User: The target is a CheW-like domain-containing protein.

Target sequence: MSMMTAAAAAFESTDSQAIRIVTFLVEGRQFGVDVGLVREIKGWQATTPLPNTASYVLGVLNLRGTVITVFDFRQRLGLGPSPISRSSVILVLDLGRQPVGLLVDAVSDIVDIPRSDLRPPPEMLGVEEALHGIAVRGDKVIALPDLGMLVGGGVQTAELVPTQH

Starting nanobody sequence: EVQLVESGGGLVKPGGSLRLSCAASGFTLRPYIMAWFRQAPGKEREFVSAIRPYDLIDYARSVKGRFTISRDNAKNSLYLQMNSLRAEDTAVYYCAARRSNRRSFSAELFDYWGQGTLVTVSS

In silico complex, binder last:
Amino acid sequence: MSMMTAAAAAFESTDSQAIRIVTFLVEGRQFGVDVGLVREIKGWQATTPLPNTASYVLGVLNLRGTVITVFDFRQRLGLGPSPISRSSVILVLDLGRQPVGLLVDAVSDIVDIPRSDLRPPPEMLGVEEALHGIAVRGDKVIALPDLGMLVGGGVQTAELVPTQH
Amino acid sequence: EVQLVESGGGLVKPGGSLRLSCAASGFTLRPYIMAWFRQAPGKEREFVSAIRPYDLIDYARSVKGRFTISRDNAKNSLYLQMNSLRAEDTAVYYCAARRSNRRSFSAELFDYWGQGTLVTVSS
């Protein structure tokens, strides 16, 4: 029996037919992030604050020798500082250059989204620049934010975090 | 340091095919908008194709249906499969990357560029 069929199926890729996301909550709203960007999901941990950073930059923490900057996603959305609870989670994400932490209210699920369920962002001023898209599943809507864009300005404009070995 | 290195260019007859590769280092390409641009002699650099997070894909009208952009996140690499090549596809092809999810694919919005690989389509 040839395994050429399995290799051809992988090359034609059912992965190109669906995306896999980690869903999370902020203020009762559902958001998603590509599971391939998620390095780990950890419970809330206090950070070391930094001077001269945007209000949504909580500070830094040391994750096994790597210093990461942690962002308050609720604050970034203009909803004020996150209330910390036992369900509070830091998503450790690889947004391309260095890992970052994203404080969210809770992590909900890991789901597969067919590409046919992806929609462009709503045509509202400023919204479409903050989202890659939305996923519509029955009566539920999951926003897919452009997290690199949303956190990049707070670090790039006032970055004071030294690189740790 | 961020590097993008293109390869796979060459001489091919009209109607032929080539596959271009772009190896990325110094960053993880998965969360970036990755794109191919090209520049023919005496012309401005023009958009060819882009792949965004969640594999959302755009093509220039002139190449749609003939070219296929793809990436391999495990190899941190971007590809362009070029089929049914025409003389007007002759150009230096550039790999480019940007973080911002702006709707325009203007070249000045891209942060990182490769050195280019030459594709010549000639009888």
């Amino acid at each position: 029996m040839s395994m050429m069929t399995a290799a051809a199926a992988a090359f034609e890729s059912t992965d190109s037919q669906a995306i896999r996301i980690v869903t999370f909550l902020v203020e009762g709203r559902q958001f998603g992030v590509d599971v391939g960007l998620v390095r780990e999901i950890k419970g809330w941990q206090a950070t070391t604050p930094l001077p001269n950073t945007a209000s949504y930059v909580l500070g830094v923490l040391n994750l096994r020798g790597t210093v990461i900057t942690v962002f308050d996603f609720r604050q970034r959305l203009g909803l004020g500082p996150s209330p910390i609870s036992r369900s509070s989670v830091i998503l450790v994400l690889d947004l391309g250059r260095q890992p970052v932490g994203l404080l969210v209210d809770a992590v909900s699920d890991i789901v597969d989204i067919p590409r046919s369920d992806l929609r462009p962002p709503p045509e509202m001023l400023g919204v479409e620049e903050a989202l890659h898209g939305i996923a519509v599943r029955g009566d539920k809507v999951i926003a897919l934010p452009d997290l690199g864009m949303l956190v990049g300005g707070g670090v790039q404009t006032a970055e004071l975090v030294p690189t740790q070995h | 340091e961020v590097q993008l290195v293109e390869s796979g260019g060459g001489l091919v007859k009209p109607g032929g095919s080539l596959r271009l590769s772009c190896a990325a280092s110094g960053f993880t390409l998965r969360p970036y908008i990755m794109a191919w641009f090209r520049q023919a002699p005496g012309k401005e650099r023009e958009f060819v194709s882009a792949i965004r997070p969640y594999d959302l894909i755009d093509y220039a009208r002139s190449v749609k249906g003939r070219f296929t952009i793809s990436r391999d996140n495990a190899k941190n690499s971007l590809y362009l499969q070029m089929n049914s090549l025409r003389a007007e596809d002759t150009a230096v092809y550039y790999c480019a990357a940007r973080r911002s999810n702006r709707r325009s694919f203007s070249a000045e919005l891209f942060d990182y560029w490769g050195q280019g690989t030459l594709v010549t389509v000639s009888s």

Reply: Every binding verdict here rests on a predicted interface, so structures and outcomes alike are computed, not measured.

User: The binder's Leu56, in CDR2, only grazes target Leu118 and His132. Could Leu56→Phe cost the binder some grip?

Reply: No, the predicted grip tightens, and this variant becomes the baseline. The pose shifts, and Phe56 rests against target Leu118, Arg119, Pro120, His132 and Gly133. The broad ring probably covers a surface that leucine hardly reaches.

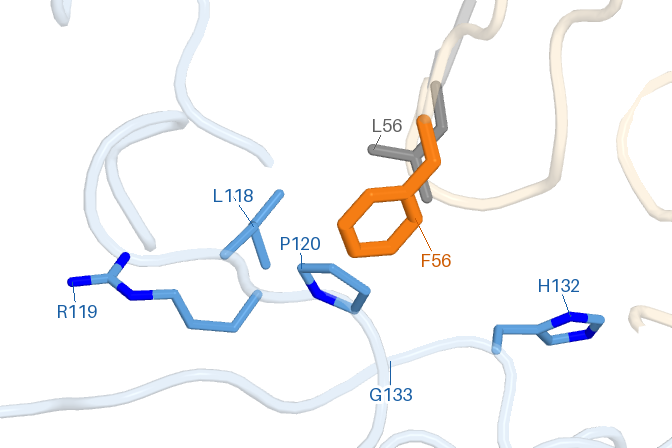
Leu56→Phe, with the old side chain gray, the new one orange, and target Leu118, Arg119, Pro120, His132 and Gly133 blue. Only one of the repeated predictions is pictured each time, with dashes for its possible hydrogen bonds; the text counts only contacts that most of the models share.

User: Pro53 in CDR2 lies against target His132. How does Pro53→Tyr rate for binding?

Reply: Harmful, by prediction, so proline stays. Tyrosine still meets His132, but the pose shifts and, despite new CDR3 contacts, binder Thr28 loses its hydrogen bonds to target Asp94 and Gly96. The bulkier residue may displace CDR1.

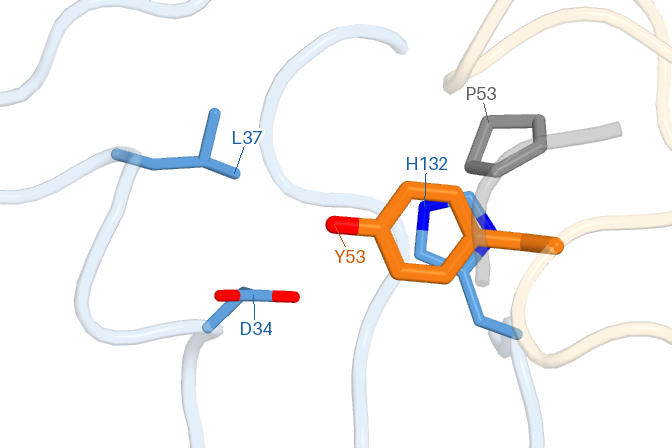
Pro53→Tyr beside target Asp34, Leu37 and His132.

User: Phe27 in CDR1 brushes target Gly96 and Arg97. Tag the Phe27→Gly variant: better, worse or tie.

Reply: Worse, as modelled, and it is dropped. Glycine makes no lasting contact, the pose moves, and binder Thr28 loses the same hydrogen bonds. The ring may support the loop's shape.

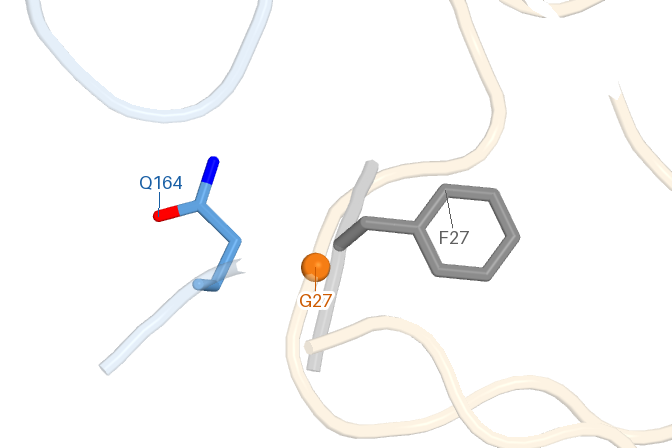
Phe27→Gly, with the old binder laid onto the new pose and target Gln164 drawn.

User: Arg30 in CDR1 forms a salt bridge with target Asp34 and touches Gly36 and Leu37. Could Arg30→Met loosen the grip?

Reply: Yes, the predicted grip loosens, so arginine stays. Methionine touches all three residues but cannot form the salt bridge, suggesting that charge matters here.

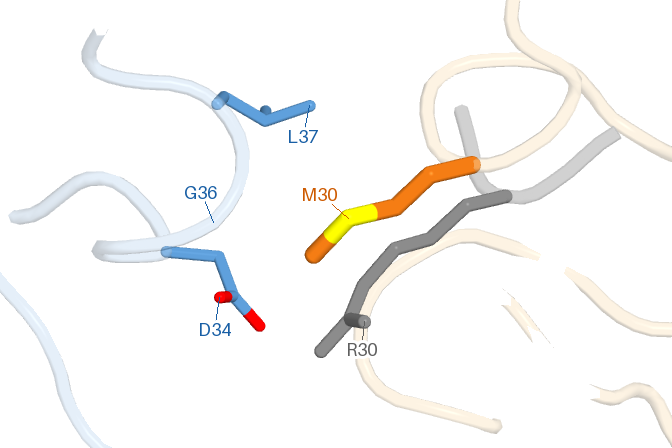
Arg30→Met with target Asp34, Gly36 and Leu37.

User: Rate Phe27→Tyr, at the binder ring that skims target Gly96 and Arg97.

Reply: Most likely harmful, the prediction says, so phenylalanine remains. Tyrosine leans on target Arg97, but binder Thr28 loses its bonds to target Asp94 and Gly96. Both removing the ring and adding a hydroxyl seem to disturb this neighbor.

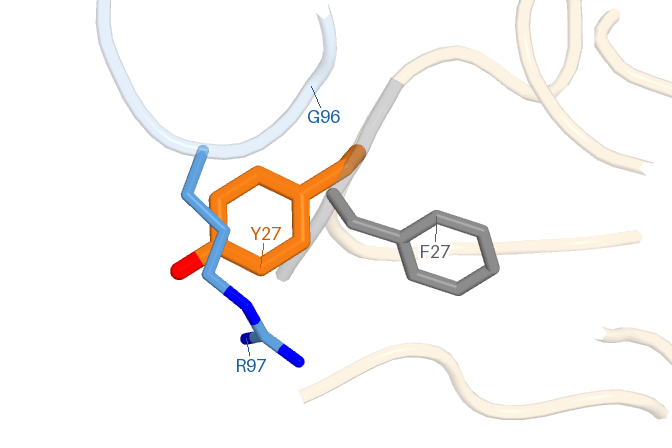
Phe27→Tyr near target Gly96 and Arg97.

User: Arg102 in CDR3 rests on target Pro121. Is Arg102→Tyr better, worse or a tie?

Reply: A predicted tie, leaving the baseline unchanged. Tyrosine has no stable target contact, while binder Asn101 gains contacts with target Leu131 and His132, which may compensate.

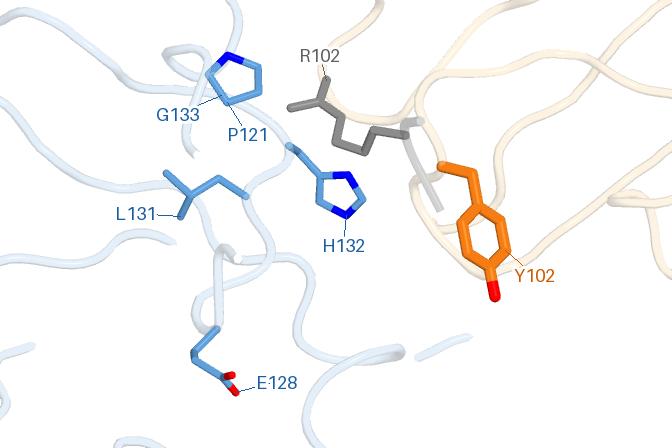
Arg102→Tyr with target Pro121, Glu128, Leu131, His132 and Gly133.

User: Binder Arg30 pairs with target Asp34. Could Arg30→Tyr cost some grip?

Reply: Yes, the modelled hold weakens, and the mutation is set aside. Tyrosine hydrogen-bonds to target Asp34 and touches Leu37. With methionine also falling short, neither packing nor a neutral hydrogen bond appears to replace the charge pair.

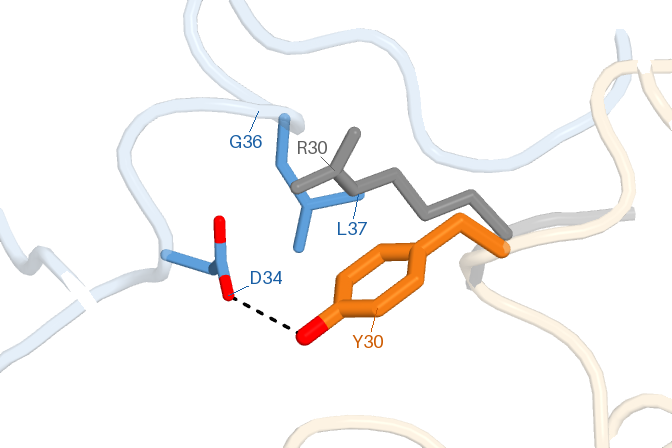
Arg30→Tyr beside target Asp34, Gly36 and Leu37.

User: Arg99 in CDR3 makes only glancing contact with target Gly148 and Gly152. Rate Arg99→Leu.

Reply: Beneficial, by prediction, and it joins Phe56 in the baseline. Leucine settles against Gly148 in a target helix, and binder Val2 and Phe27 gain contact with target Arg97, though Phe56 leaves target Pro120. A compact nonpolar side chain probably suits the surface that glycine leaves exposed.

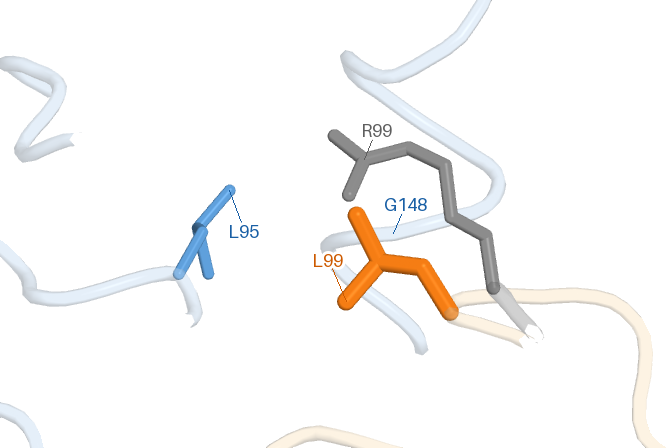
Arg99→Leu near target Leu95 and Gly148, with the old binder laid onto the new pose.

User: Pro31 in CDR1 sits against target Leu37, Leu95 and Gly96. Which tag fits Pro31→Thr: better, worse or tie?

Reply: Worse, by a large predicted margin, so proline stays. Threonine keeps both leucine contacts but loses Gly96. Binder Val2 and Phe27 come off target Arg97, and binder Thr28 loses its bond to target Asp94. Proline's rigid ring probably organizes CDR1 while fitting this nonpolar patch.

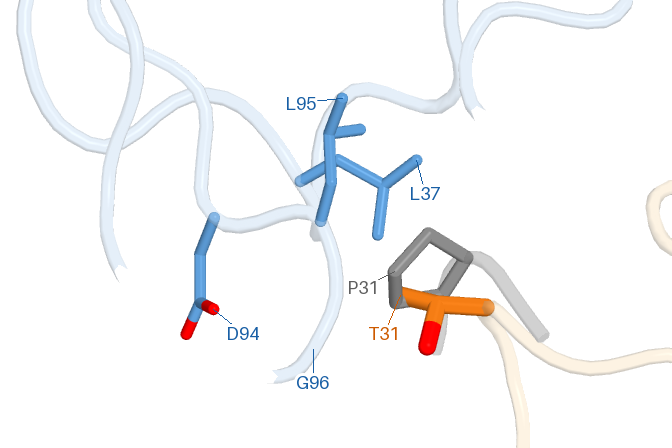
Pro31→Thr with target Leu37, Asp94, Leu95 and Gly96.

User: Ser100 in CDR3 touches target Gly148 and Met149. Could Ser100→Arg weaken the hold?

Reply: No, the computed hold tightens, and Arg100 enters the baseline. It keeps both contacts and adds a salt bridge to target Asp146, while binder Ile33 and Asn101 gain contact with target His132. These gains apparently outweigh having the target's like-charged Arg76 nearby.

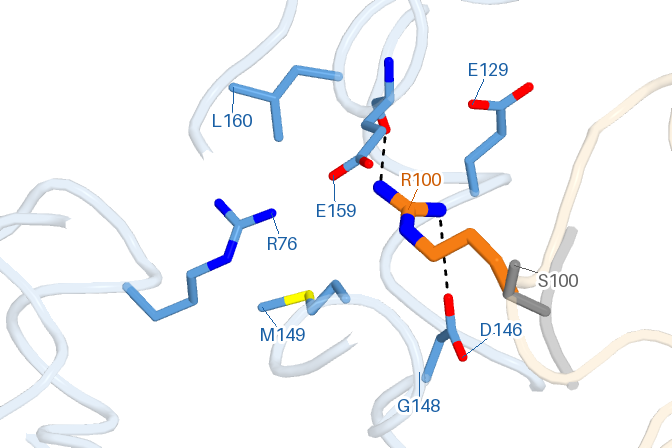
Ser100→Arg among target residues including Arg76, Asp146, Gly148 and Met149.

User: Gly26 in CDR1 scarcely reaches target Arg97. How does Gly26→Gln rate?

Reply: Neutral, as predicted here, so the baseline stands. Glutamine finds no steady partner on the target, which may explain why it adds nothing.

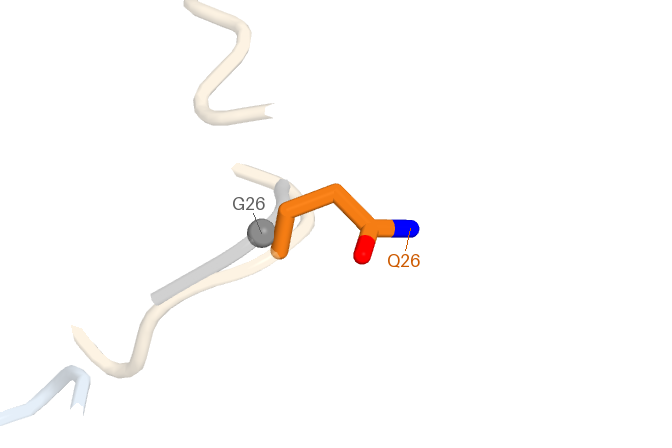
Gly26→Gln, with no target residue close enough to draw.

User: Asn101 in CDR3 hydrogen-bonds to the backbone of target Glu128 and Leu131, touches Glu129, His132 and Asp146, and bonds to Asp146 through its own backbone. Tag Asn101→Arg: better, worse or tie.

Reply: A computed tie, so asparagine stays. Arginine keeps those hydrogen bonds but loses the Glu129 contact, while binder Arg52 gains contacts with target His132. The preserved bonds may matter more than which side chain is present.

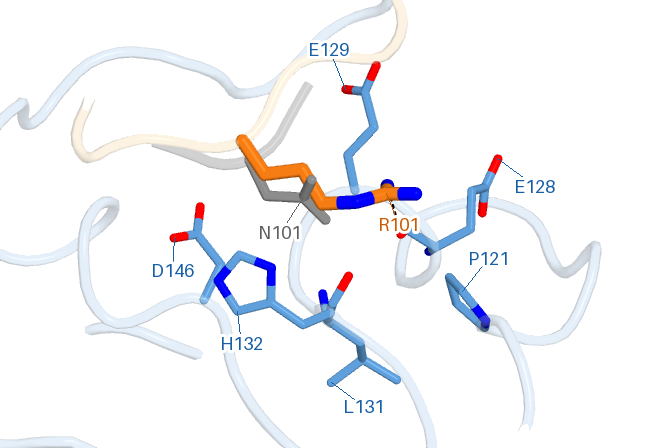
Asn101→Arg with target Glu128, Glu129, Leu131, His132 and Asp146.

User: Leu109 in CDR3 has no persistent target contact. Could Leu109→Tyr cost any grip?

Reply: No, the predicted grip stays as before, and so does the baseline. Tyrosine also fails to engage the target, suggesting that this position lies outside the interface.

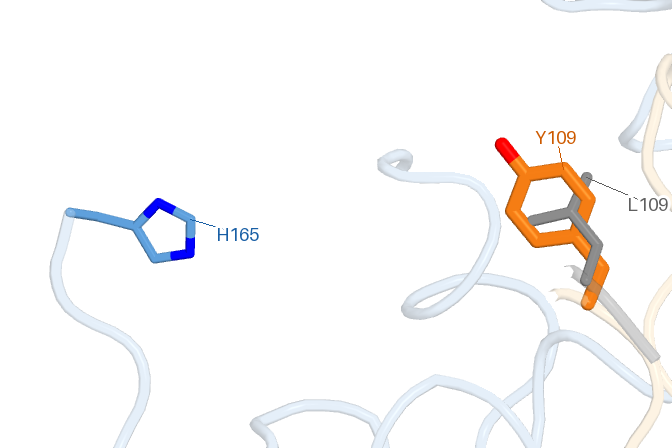
Leu109→Tyr with target His165.

User: Arg103 in CDR3 forms a salt bridge with target Glu128, and touches Glu129 while bonding to it through its own backbone. Rate Arg103→Ile.

Reply: Most likely neutral, by prediction, and it is not kept. Isoleucine loses the salt bridge but lies against both glutamates and retains the backbone bond. Unlike the charge at binder position 30, this one seems replaceable.

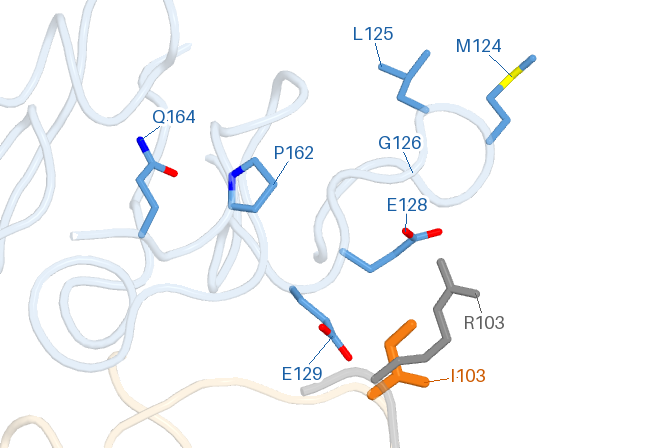
Arg103→Ile near target residues including Leu125, Glu128 and Glu129.

User: In this baseline, binder Arg102 just brushes target Glu129. Is Arg102→His better, worse or a tie?

Reply: A modelled tie, so arginine remains. Histidine touches Glu129 just as lightly, and binder Phe27 loses contact with target Arg97. Together with the tyrosine variant, this suggests a tolerant position.

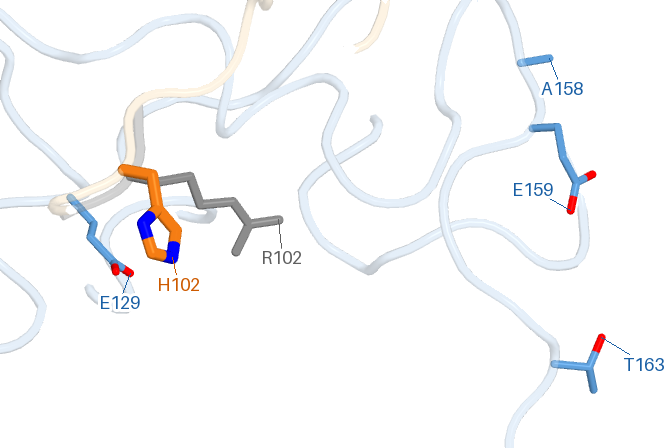
Arg102→His with target Glu129, Ala158, Glu159 and Thr163.

User: Ser106 in CDR3 makes no lasting contact with the target. Could Ser106→Thr loosen the grip?

Reply: No, the expected grip is about the same, and serine stays. Binder Phe27 comes off target Arg97, while threonine finds no stable partner, so its extra methyl probably has little to act on.

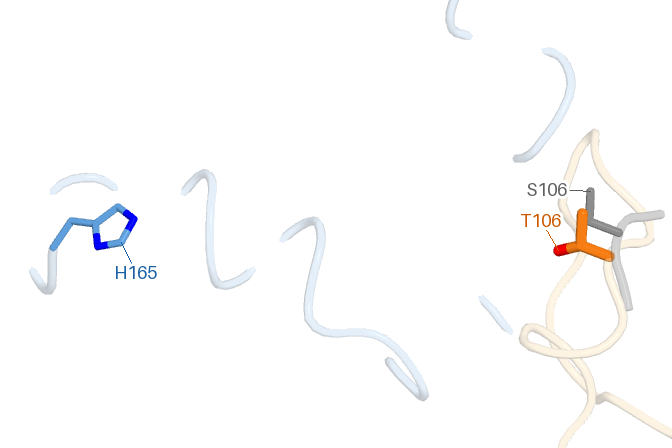
Ser106→Thr with target His165.

User: Which design is best overall?

Reply: The one carrying Leu56→Phe, Arg99→Leu and Ser100→Arg. It is predicted to bind far better than the start, with a confidently modelled interface.

Final sequence: EVQLVESGGGLVKPGGSLRLSCAASGFTLRPYIMAWFRQAPGKEREFVSAIRPYDFIDYARSVKGRFTISRDNAKNSLYLQMNSLRAEDTAVYYCAARLRNRRSFSAELFDYWGQGTLVTVSS

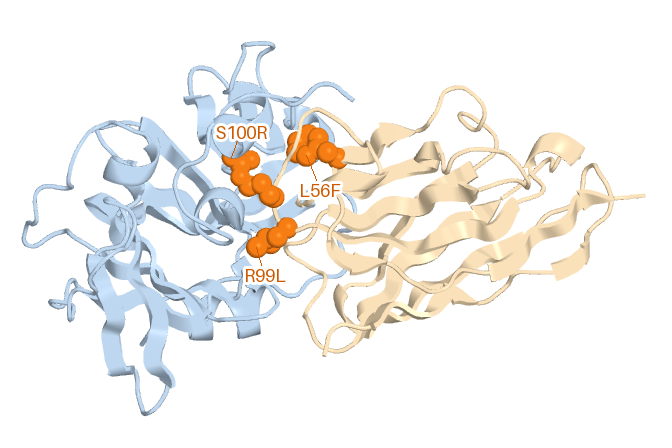
The whole final complex, with the target pale blue, the binder pale orange and the side chains that differ from the start as orange spheres.

User: What does this target want from a binder?

Reply: Numbering sequentially along the nanobody, the predictions favor an aromatic ring at 56 against target Leu118 and His132, a nonpolar side chain at 99 against target Gly148, and a long positive one at 100 reaching target Asp146. They also favor keeping binder Arg30 paired with target Asp34, along with binder Phe27, Pro53 and especially Pro31, which probably shape the loops.

Binder Tyr54 lies against target Ile19, Asp34, His132 and Leu144, and binder Asp55 pairs with target Arg115, though no variant tests either. Asparagine and arginine at binder position 101 both supply hydrogen bonds to the target backbone, and the mutations tried at 26, 102, 103, 106 and 109 make little predicted difference.

The predictions argue against removing the charge at 30, adding tyrosine's bulk at 53, or disturbing how CDR1 meets the target from Asp94 to Arg97. Several weaker variants gain contacts elsewhere, so a new contact is worth weighing against whatever it displaces.